# Side-chain changes in a nanobody designed against a bacterial decarboxylase

Target, a bacterial decarboxylase or one domain of it: MPYYVFKITQPNPMIKNLDMQQACEAYPEARELARSLRAQQEPGDKAIVKIVFAASLLEAEENLHETREKPILMEWEK

Starting nanobody (VHH): QVQLQESGGGLVQAGGSLRLSCAVSGSGFSSYDFDWYRQAPGKQRELVASLSSDGRTEYADSVKGRFTITRDNAKNTVYLQMNSLKPEDTAVYYCHADRFDGTRGGVEDEYWGQGTQVTVSS

Predicted starting complex, target first:
């Protein structure tokens, strides 16, 4: 199951662009890529870099679009 | 949610010292990895220092031996001690936090501070 690394831009409140950078086999690989991408941003680049652990690209994209509030300490699983 | 607030920036002469603070609101402070980044006008952002939740640190070569990242769990605060400052250290400094619990379908939690300006004059 891959770790997907995305660059996410939101040029306005109505549009969220998801740009998949790489599917990684391991978390350390994905984390190093994410840190590298965050470190290489040019002036004015407001892209966010996020890692998603998912079975497919579609699942990863769905979770990035559908999550408005992230669960903190798994509150929704009560 | 988690919010990060940097402070401690300012104007300092070359050779001087500053300590930046990143105050973290919310729960789970000890579970996050923290990074300091900096960005000078017209330049790419640079990773300066990292502190993982297990206590490991990493530093950019340009700051090794001069900068130290630490945390105070009682105050929910991360620090960047900057010694022997040079004009080249002039930038906006950003605190970053990230955490990932490894659950299927999980999205990495990550947060940025607003930045604090450090200006080093000759």
């Amino acid at each position: 199951m891959p770790y997907y690394v995305f660059k996410i831009t939101q040029p306005n409140p109505m549009i969220k662009n998801l740009d998949m950078q790489q599917a990684c086999e391991a978390y350390p690989e994905a984390r190093e890529l994410a840190r590298s991408l965050r470190a290489q941003q040019e002036p004015g680049d407001k892209a966010i870099v996020k890692i998603v652990f998912a079975a497919s690209l579609l699942e990863a994209e769905e979770n990035l679009h559908e999550t408005r509030e992230k669960p903190i300490l798994m509150e929704w699983e009560k | 949610q988690v919010q990060l607030q940097e402070s401690g920036g300012g104007l300092v002469q070359a050779g001087g010292s500053l300590r930046l603070s990143c105050a973290v609101s919310g729960s789970g402070f000890s579970s996050y990895d923290f990074d300091w980044y900096r960005q000078a006008p017209g330049k790419q952002r640079e990773l300066v220092a990292s502190l993982s939740s297990d206590g490991r640190t990493e530093y950019a070569d340009s700051v090794k031996g001069r900068f130290t990242i630490t945390r105070d769990n009682a105050k929910n605060t991360v620090y960047l001690q900057m010694n022997s400052l040079k004009p080249e250290d002039t930038a906006v400094y950003y605190c970053h936090a990230d955490r990932f619990d490894g659950t299927r379908g999980g999205v990495e939690d990550e947060y940025w501070g607003q930045g604090t300006q450090v200006t080093v004059s000759s």

The site combined a target helix carrying R31, R35 and R38, the loop that follows it, a strand running from I48 to F53, and a second helix bearing E59, N63 and L64. In the starting design, acidic side chains from the binder's three CDRs faced the arginines, its framework met the region around target Q41, and CDR3 ran alongside the strand. All structures and binding effects were computed, and none was measured.

Residues are numbered sequentially along each chain, not by an antibody scheme. Each step was made from, and compared with, the best design up to that point, called the parent.

## CDR1 and the middle of CDR3

In step 1, the D35F+G106M variant was predicted to engage the target far less strongly than the parent did. Binder D35 had formed a salt bridge with target R35, and G106 had made a backbone hydrogen bond with target F53. The variant could not be placed reliably on the target. Loss of the charge pair and crowding beside the strand were both plausible causes, but the step did not separate them.

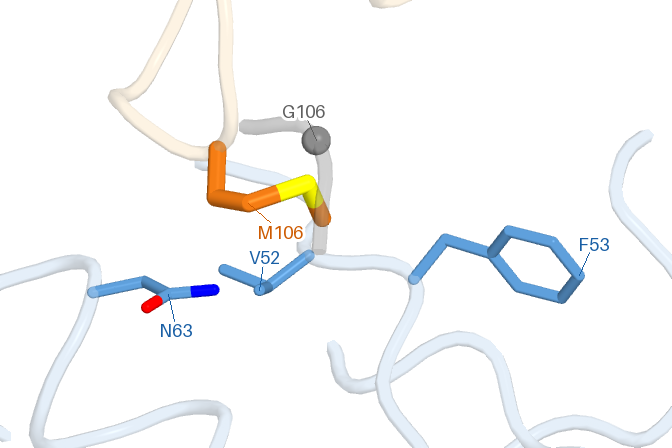
Binder G106M, laid onto the parent's pose near target V52, F53 and N63, with the old side chain in gray, the new one in orange and target residues in blue. Each close-up shows one of several predicted models, with close polar atoms joined by dashes; the description keeps to bonds found in a majority of the models.

Given S27N+T103I in step 2, the binder was expected to bind about as well as before, and the parent was retained. Binder position 27 had no stable contact with either side chain, and position 103 only grazed target F53 in both designs. A salt bridge appeared between binder D35 and target R31 without evident benefit. Both changes probably lay too far toward the edge of the interface to matter.

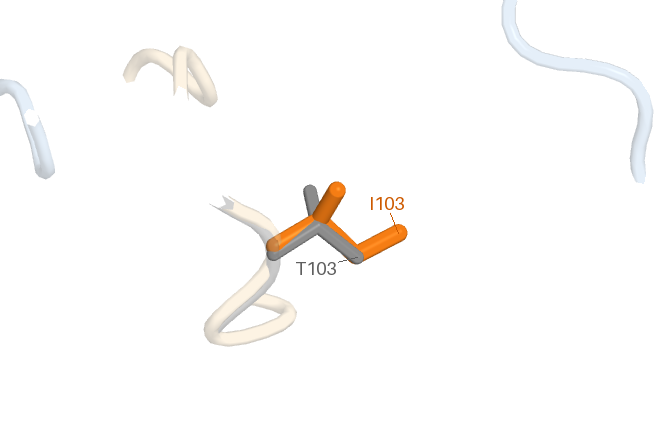
Binder T103I, with no target residue close enough to be drawn.

Predicted affinity following G105Q+V107T, in step 3, turned out lower. The backbone of binder G105 had hydrogen-bonded to target F53 and N63, while V107 had rested against target V52, N63 and L64. The variant's own contacts were uncertain. Threonine resembles valine in shape but would bring a hydroxyl into a largely nonpolar patch, and glutamine may have restricted a backbone that relied on glycine's flexibility.

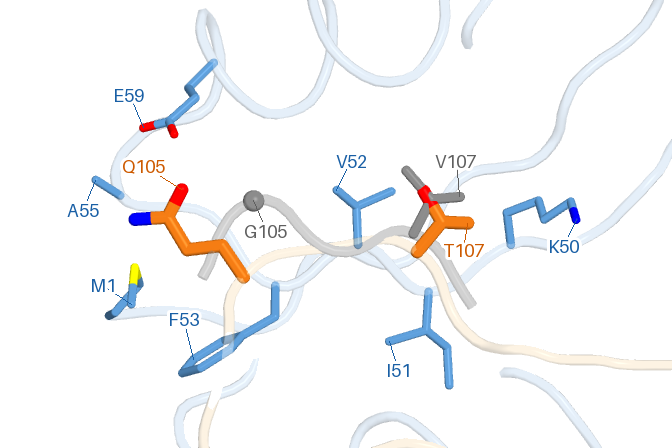
Binder G105Q+V107T with target M1, K50, I51, V52, F53, A55 and E59.

## The arginine-bearing helix and nearby aromatics

Carrying D33R+E58R in step 4, the binder was predicted to attach far less firmly. Binder D33 had packed against target R31 and formed a salt bridge with it, and E58 had paired with target R35 while lying near the like-charged E32. No dependable binding mode emerged. Placing positive charges opposite the target's arginines presumably turned attraction into repulsion, although the share of each change was unknown.

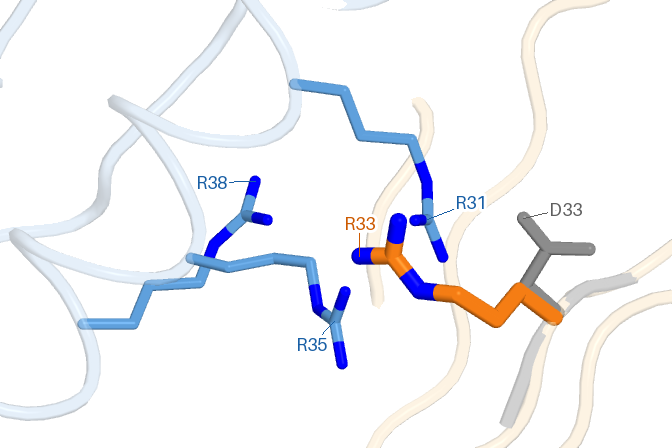
Binder D33R, laid onto the parent's pose, with target R31, R35 and R38.

The F100W+D101G variant of step 5 engaged the target less strongly than the parent in the calculations. Binder F100 had nestled among the aromatic rings of target Y3, Y27 and F53, whereas D101 had made no lasting contact. With the variant's placement unresolved, the cause remained open. The larger indole may have fitted the aromatic cluster poorly, or the added glycine may have loosened the loop.

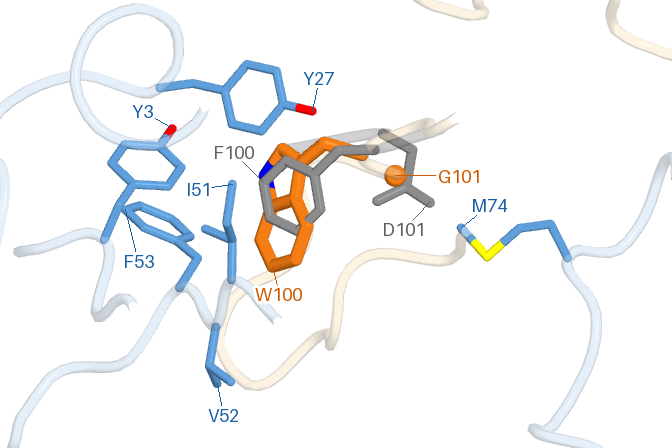
Binder F100W+D101G with target Y3, Y27, I51, V52, F53 and M74.

Given H96D alone in step 6, the binder was expected to bind worse. Binder H96 had lain against target R38. Aspartate could in principle pair with that arginine, yet the variant yielded no well-defined complex. This suggested that the packing surface of the histidine ring was worth more here than a negative charge on a shorter side chain.

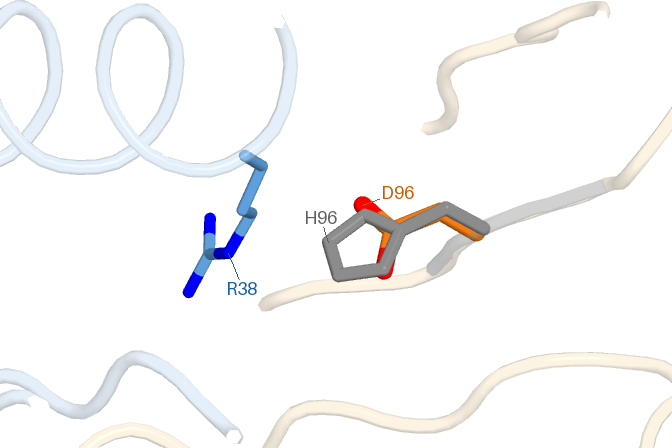
Binder H96D with target R38.

## CDR3 across the strand and its flanking helices

Computed affinity following V107I+E110A, in step 7, turned out higher, and this variant became the parent. Binder I107 kept the valine's contacts with target V52, N63 and L64 and also reached K50 and T67. Binder E110 had formed a salt bridge with target R38 and packed against K50, whereas alanine only brushed that area. Binder H96 gained a hydrogen bond to target R38. Fuller nonpolar packing may have outweighed the lost salt bridge, but neither change was tested alone.

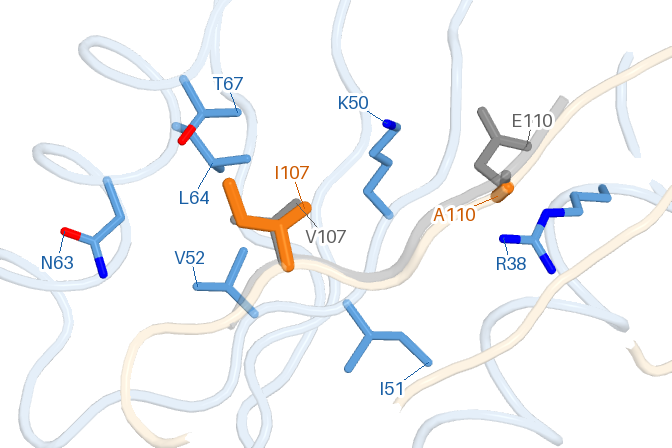
Binder V107I+E110A with target R38, K50, I51, V52, N63, L64 and T67.

Carrying D98S+D101P in step 8, the binder was predicted to attach less firmly. The salt bridge from binder D98 to target R31 became a hydrogen bond from serine, and position 101 still had no persistent contact. Elsewhere, binder S50 and E58 lost their polar links to target R35, and H96 lost its hydrogen bond to target R38. Either the missing charge or a loop constrained by proline could have shifted the binder against the helix.

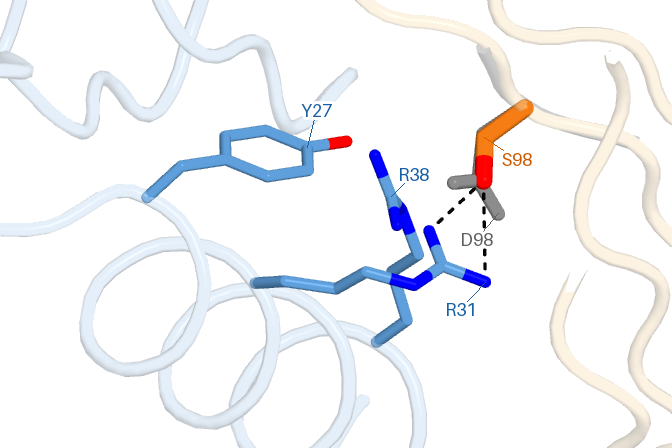
Binder D98S with target Y27, R31 and R38.

In step 9, the R104P variant was predicted to engage the target more strongly than the parent did, and it was carried forward. Binder R104 had packed against target M1 and formed a salt bridge with target E59. Proline kept only the M1 contact, so the contacts did not explain the gain. One possibility was that its ring held CDR3 in a shape suited to the adjacent backbone pairing.

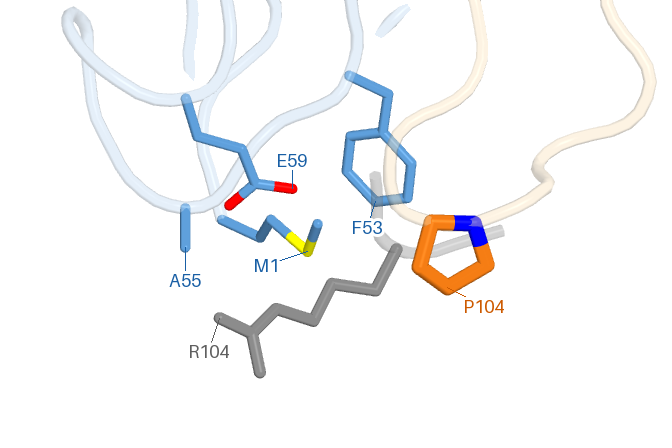
Binder R104P with target M1, F53, A55 and E59.

Given D98S+A110V in step 10, the binder was expected to bind better, and both changes entered the parent. Binder V110 packed against target K50, which alanine had scarcely reached. Binder S98 made no stable contact in place of the salt bridge to target R31. Binder D33 also stopped packing against that arginine, and binder S50 and E58 lost their bonds to target R35. Valine's branched, nonpolar side chain may have compensated by covering the aliphatic part of the lysine. Because D98S had now accompanied both a loss and a gain, its own effect was unresolved.

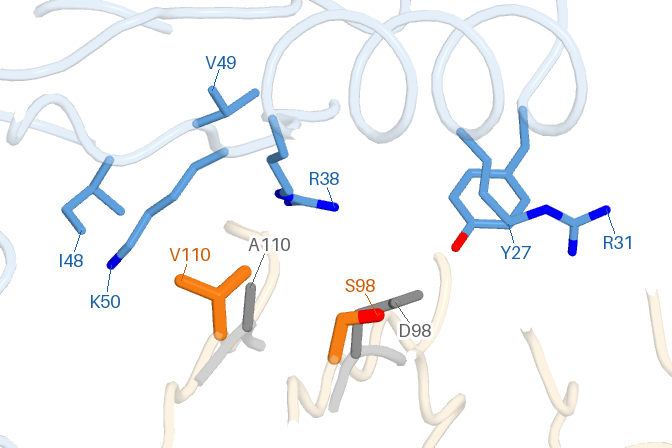
Binder D98S+A110V with target Y27, R31, R38, I48, V49 and K50.

## Around target R35 and the strand

Modelled affinity following D35N+G102I, in step 11, turned out lower. Binder D35 had held a salt bridge with target R35, but the neutral asparagine made only marginal contact. Binder position 102 skimmed target F53 as either glycine or isoleucine. Binder S50 and E58 regained their bonds to target R35, and F100 reached target I51, without rescuing the variant. The missing charge at position 35 was the more visible explanation, although replacing a loop glycine could also have been costly.

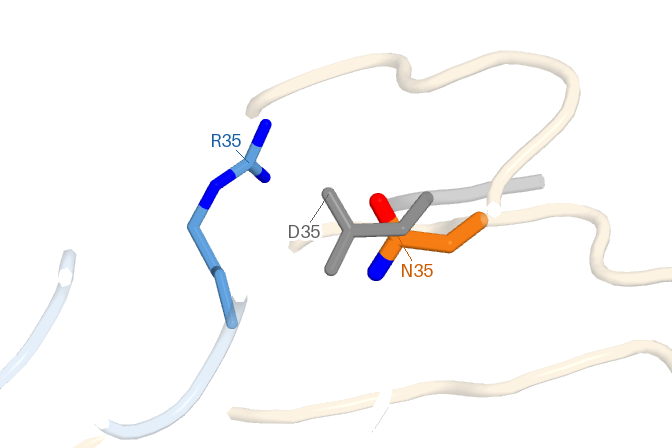
Binder D35N with target R35.

Carrying I107V+V110A in step 12, the binder was predicted to attach far less firmly. Binder V107 touched the same target residues as isoleucine had in the parent, namely V52, N63 and L64. Binder A110 gave up the packing against target K50 and only grazed R38. Together with steps 7 and 10, this large loss suggested that nonpolar bulk along the strand mattered, without showing which position mattered more.

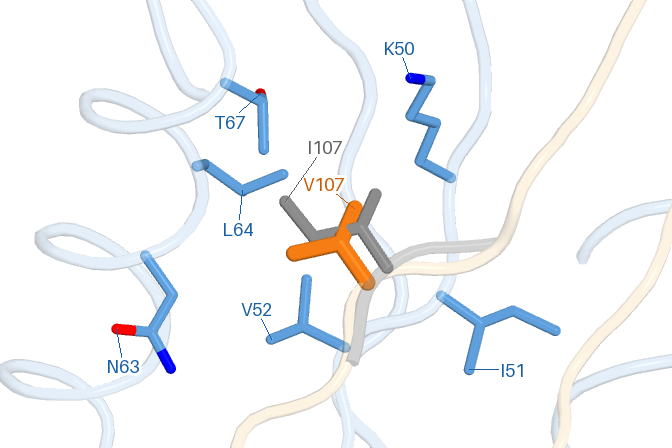
Binder I107V with target K50, I51, V52, N63, L64 and T67.

The S50I+E108Y variant of step 13 was computed to engage the target far less strongly than the parent did. Binder Y108 preserved the backbone pairing and packing with target I51 and added contacts with target Y3 and Y27. It lacked the glutamate's salt bridge to target R38 and its side-chain hydrogen bond to the I51 backbone. Binder I50 packed against target R35, which serine had hardly touched. The added packing apparently could not replace the carboxylate's interactions, though isoleucine beside the charged arginine may have carried its own penalty.

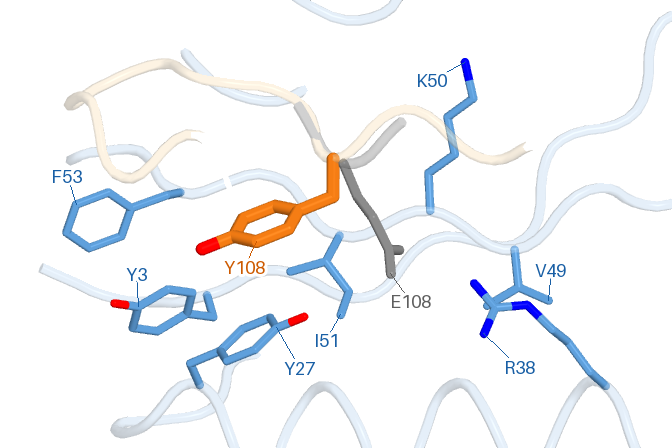
Binder E108Y with target Y3, Y27, R38, V49, K50, I51 and F53.

## CDR2 and the CDR3 backbone near target N63

Given E58W in step 14, the binder was expected to bind much as before, and the change was not kept. Binder E58 had sat near the like-charged target E32, with no salt bridge in this parent. Tryptophan removed that potential repulsion but found no stable contact, suggesting that the position contributed little in this background.

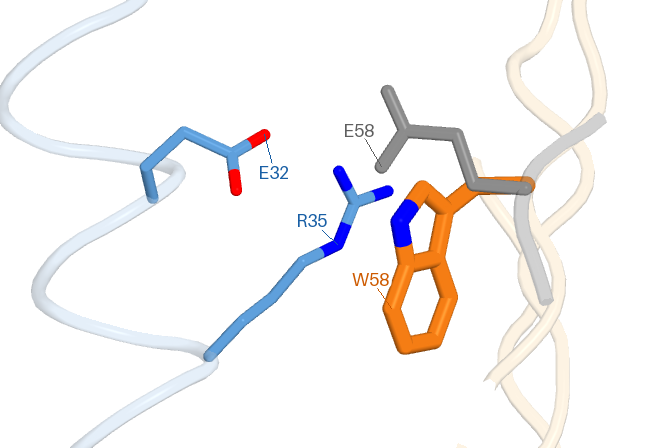
Binder E58W with target E32 and R35.

Predicted affinity following S50N+G105H, in step 15, turned out far lower. Binder H105 kept the backbone bond to target F53, packed against target M1 and E59, and hydrogen-bonded to E59, but the glycine's backbone bond to target N63 was gone. At target R35, binder N50 packed more closely than serine had, binder E58 regained its salt bridge, and binder L47 lost contact. The new contacts may have come at the cost of a distorted CDR3, although a contribution from S50N could not be excluded.

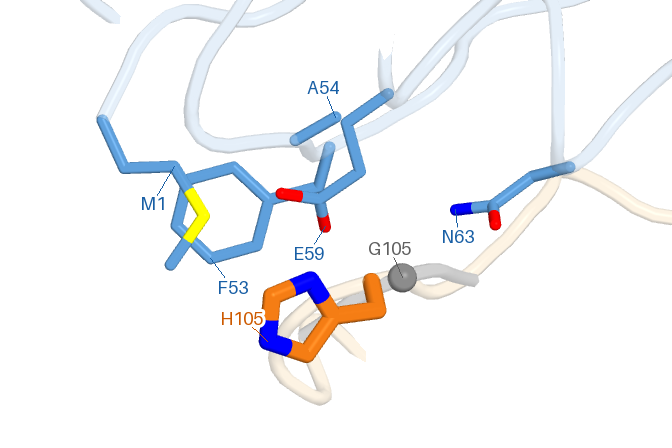
Binder G105H with target M1, F53, A54, E59 and N63.

Carrying G105R alone in step 16, the binder was predicted to attach less firmly. Arginine kept the backbone bond to target N63 and packed against target N63 and E66, but lost the backbone pairing with target F53. Binder P104 no longer rested on target M1, while F100 gained contact with target I51. This isolated change agreed with the glutamine and histidine variants in suggesting that glycine best allowed the backbone to meet both F53 and N63.

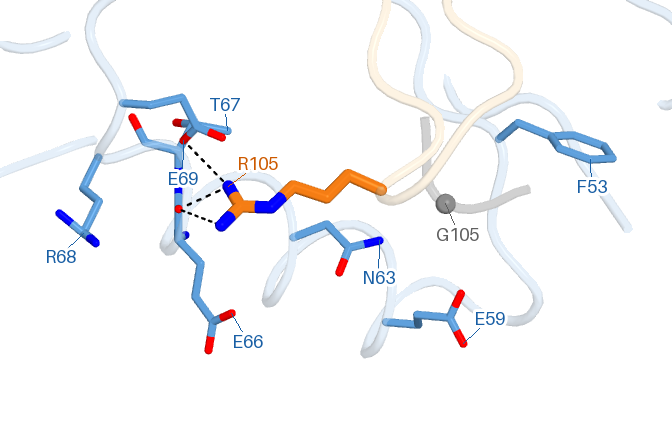
Binder G105R with target F53, E59, N63, E66, T67, R68 and E69.

## The interface as a whole

The best design arose in step 10 and differed from the start by D98S+R104P+V107I+E110V. It was predicted to bind far better than the starting nanobody, and its interface was modelled with confidence.

Final design: QVQLQESGGGLVQAGGSLRLSCAVSGSGFSSYDFDWYRQAPGKQRELVASLSSDGRTEYADSVKGRFTITRDNAKNTVYLQMNSLKPEDTAVYYCHASRFDGTPGGIEDVYWGQGTQVTVSS

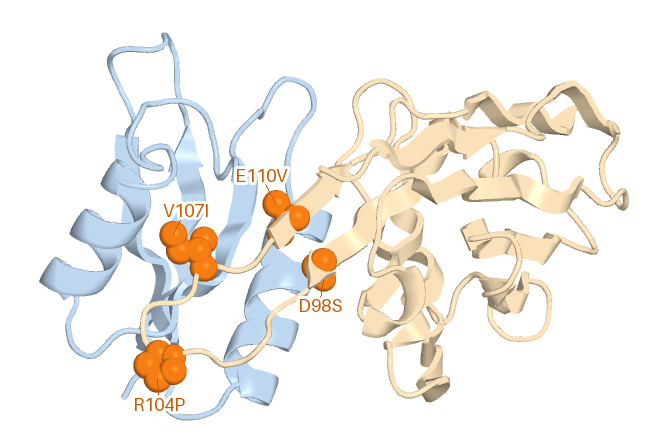
The whole final complex, with the target in pale blue, the binder in pale orange and the side chains that differ from the start as orange spheres.

The predictions favored a CDR3 whose backbone paired with the target strand, through binder G105 and G106 at target F53 and binder E108 at target I51. Around this pairing they favored nonpolar packing: phenylalanine at binder position 100 among target Y3, Y27 and F53, proline at 104 beside target M1, isoleucine at 107 against target V52, N63 and L64, and valine at 110 on target K50.

On the arginine-bearing helix, the favored design kept acidic side chains at binder positions 35 and 108, paired with target R35 and R38 respectively, and histidine at 96 against R38. Binder framework residues Y37, Q39, Q44, R45, L47 and W112 covered this helix and the following loop but were never varied. The salt bridges from binder positions 58, 98, 104 and 110 were absent from the best design.

The predictions argued against replacing binder G105 with a large side chain or H96 with aspartate. On the less direct evidence of paired changes, they also disfavored placing positive charges opposite the target's arginines, removing the acids at 35 or 108, enlarging positions 50, 100 or 106, and trimming 107 and 110. Additional contacts brought no predicted benefit in variants that gave up the backbone bonds of G105 or the salt bridges of D35 or E108.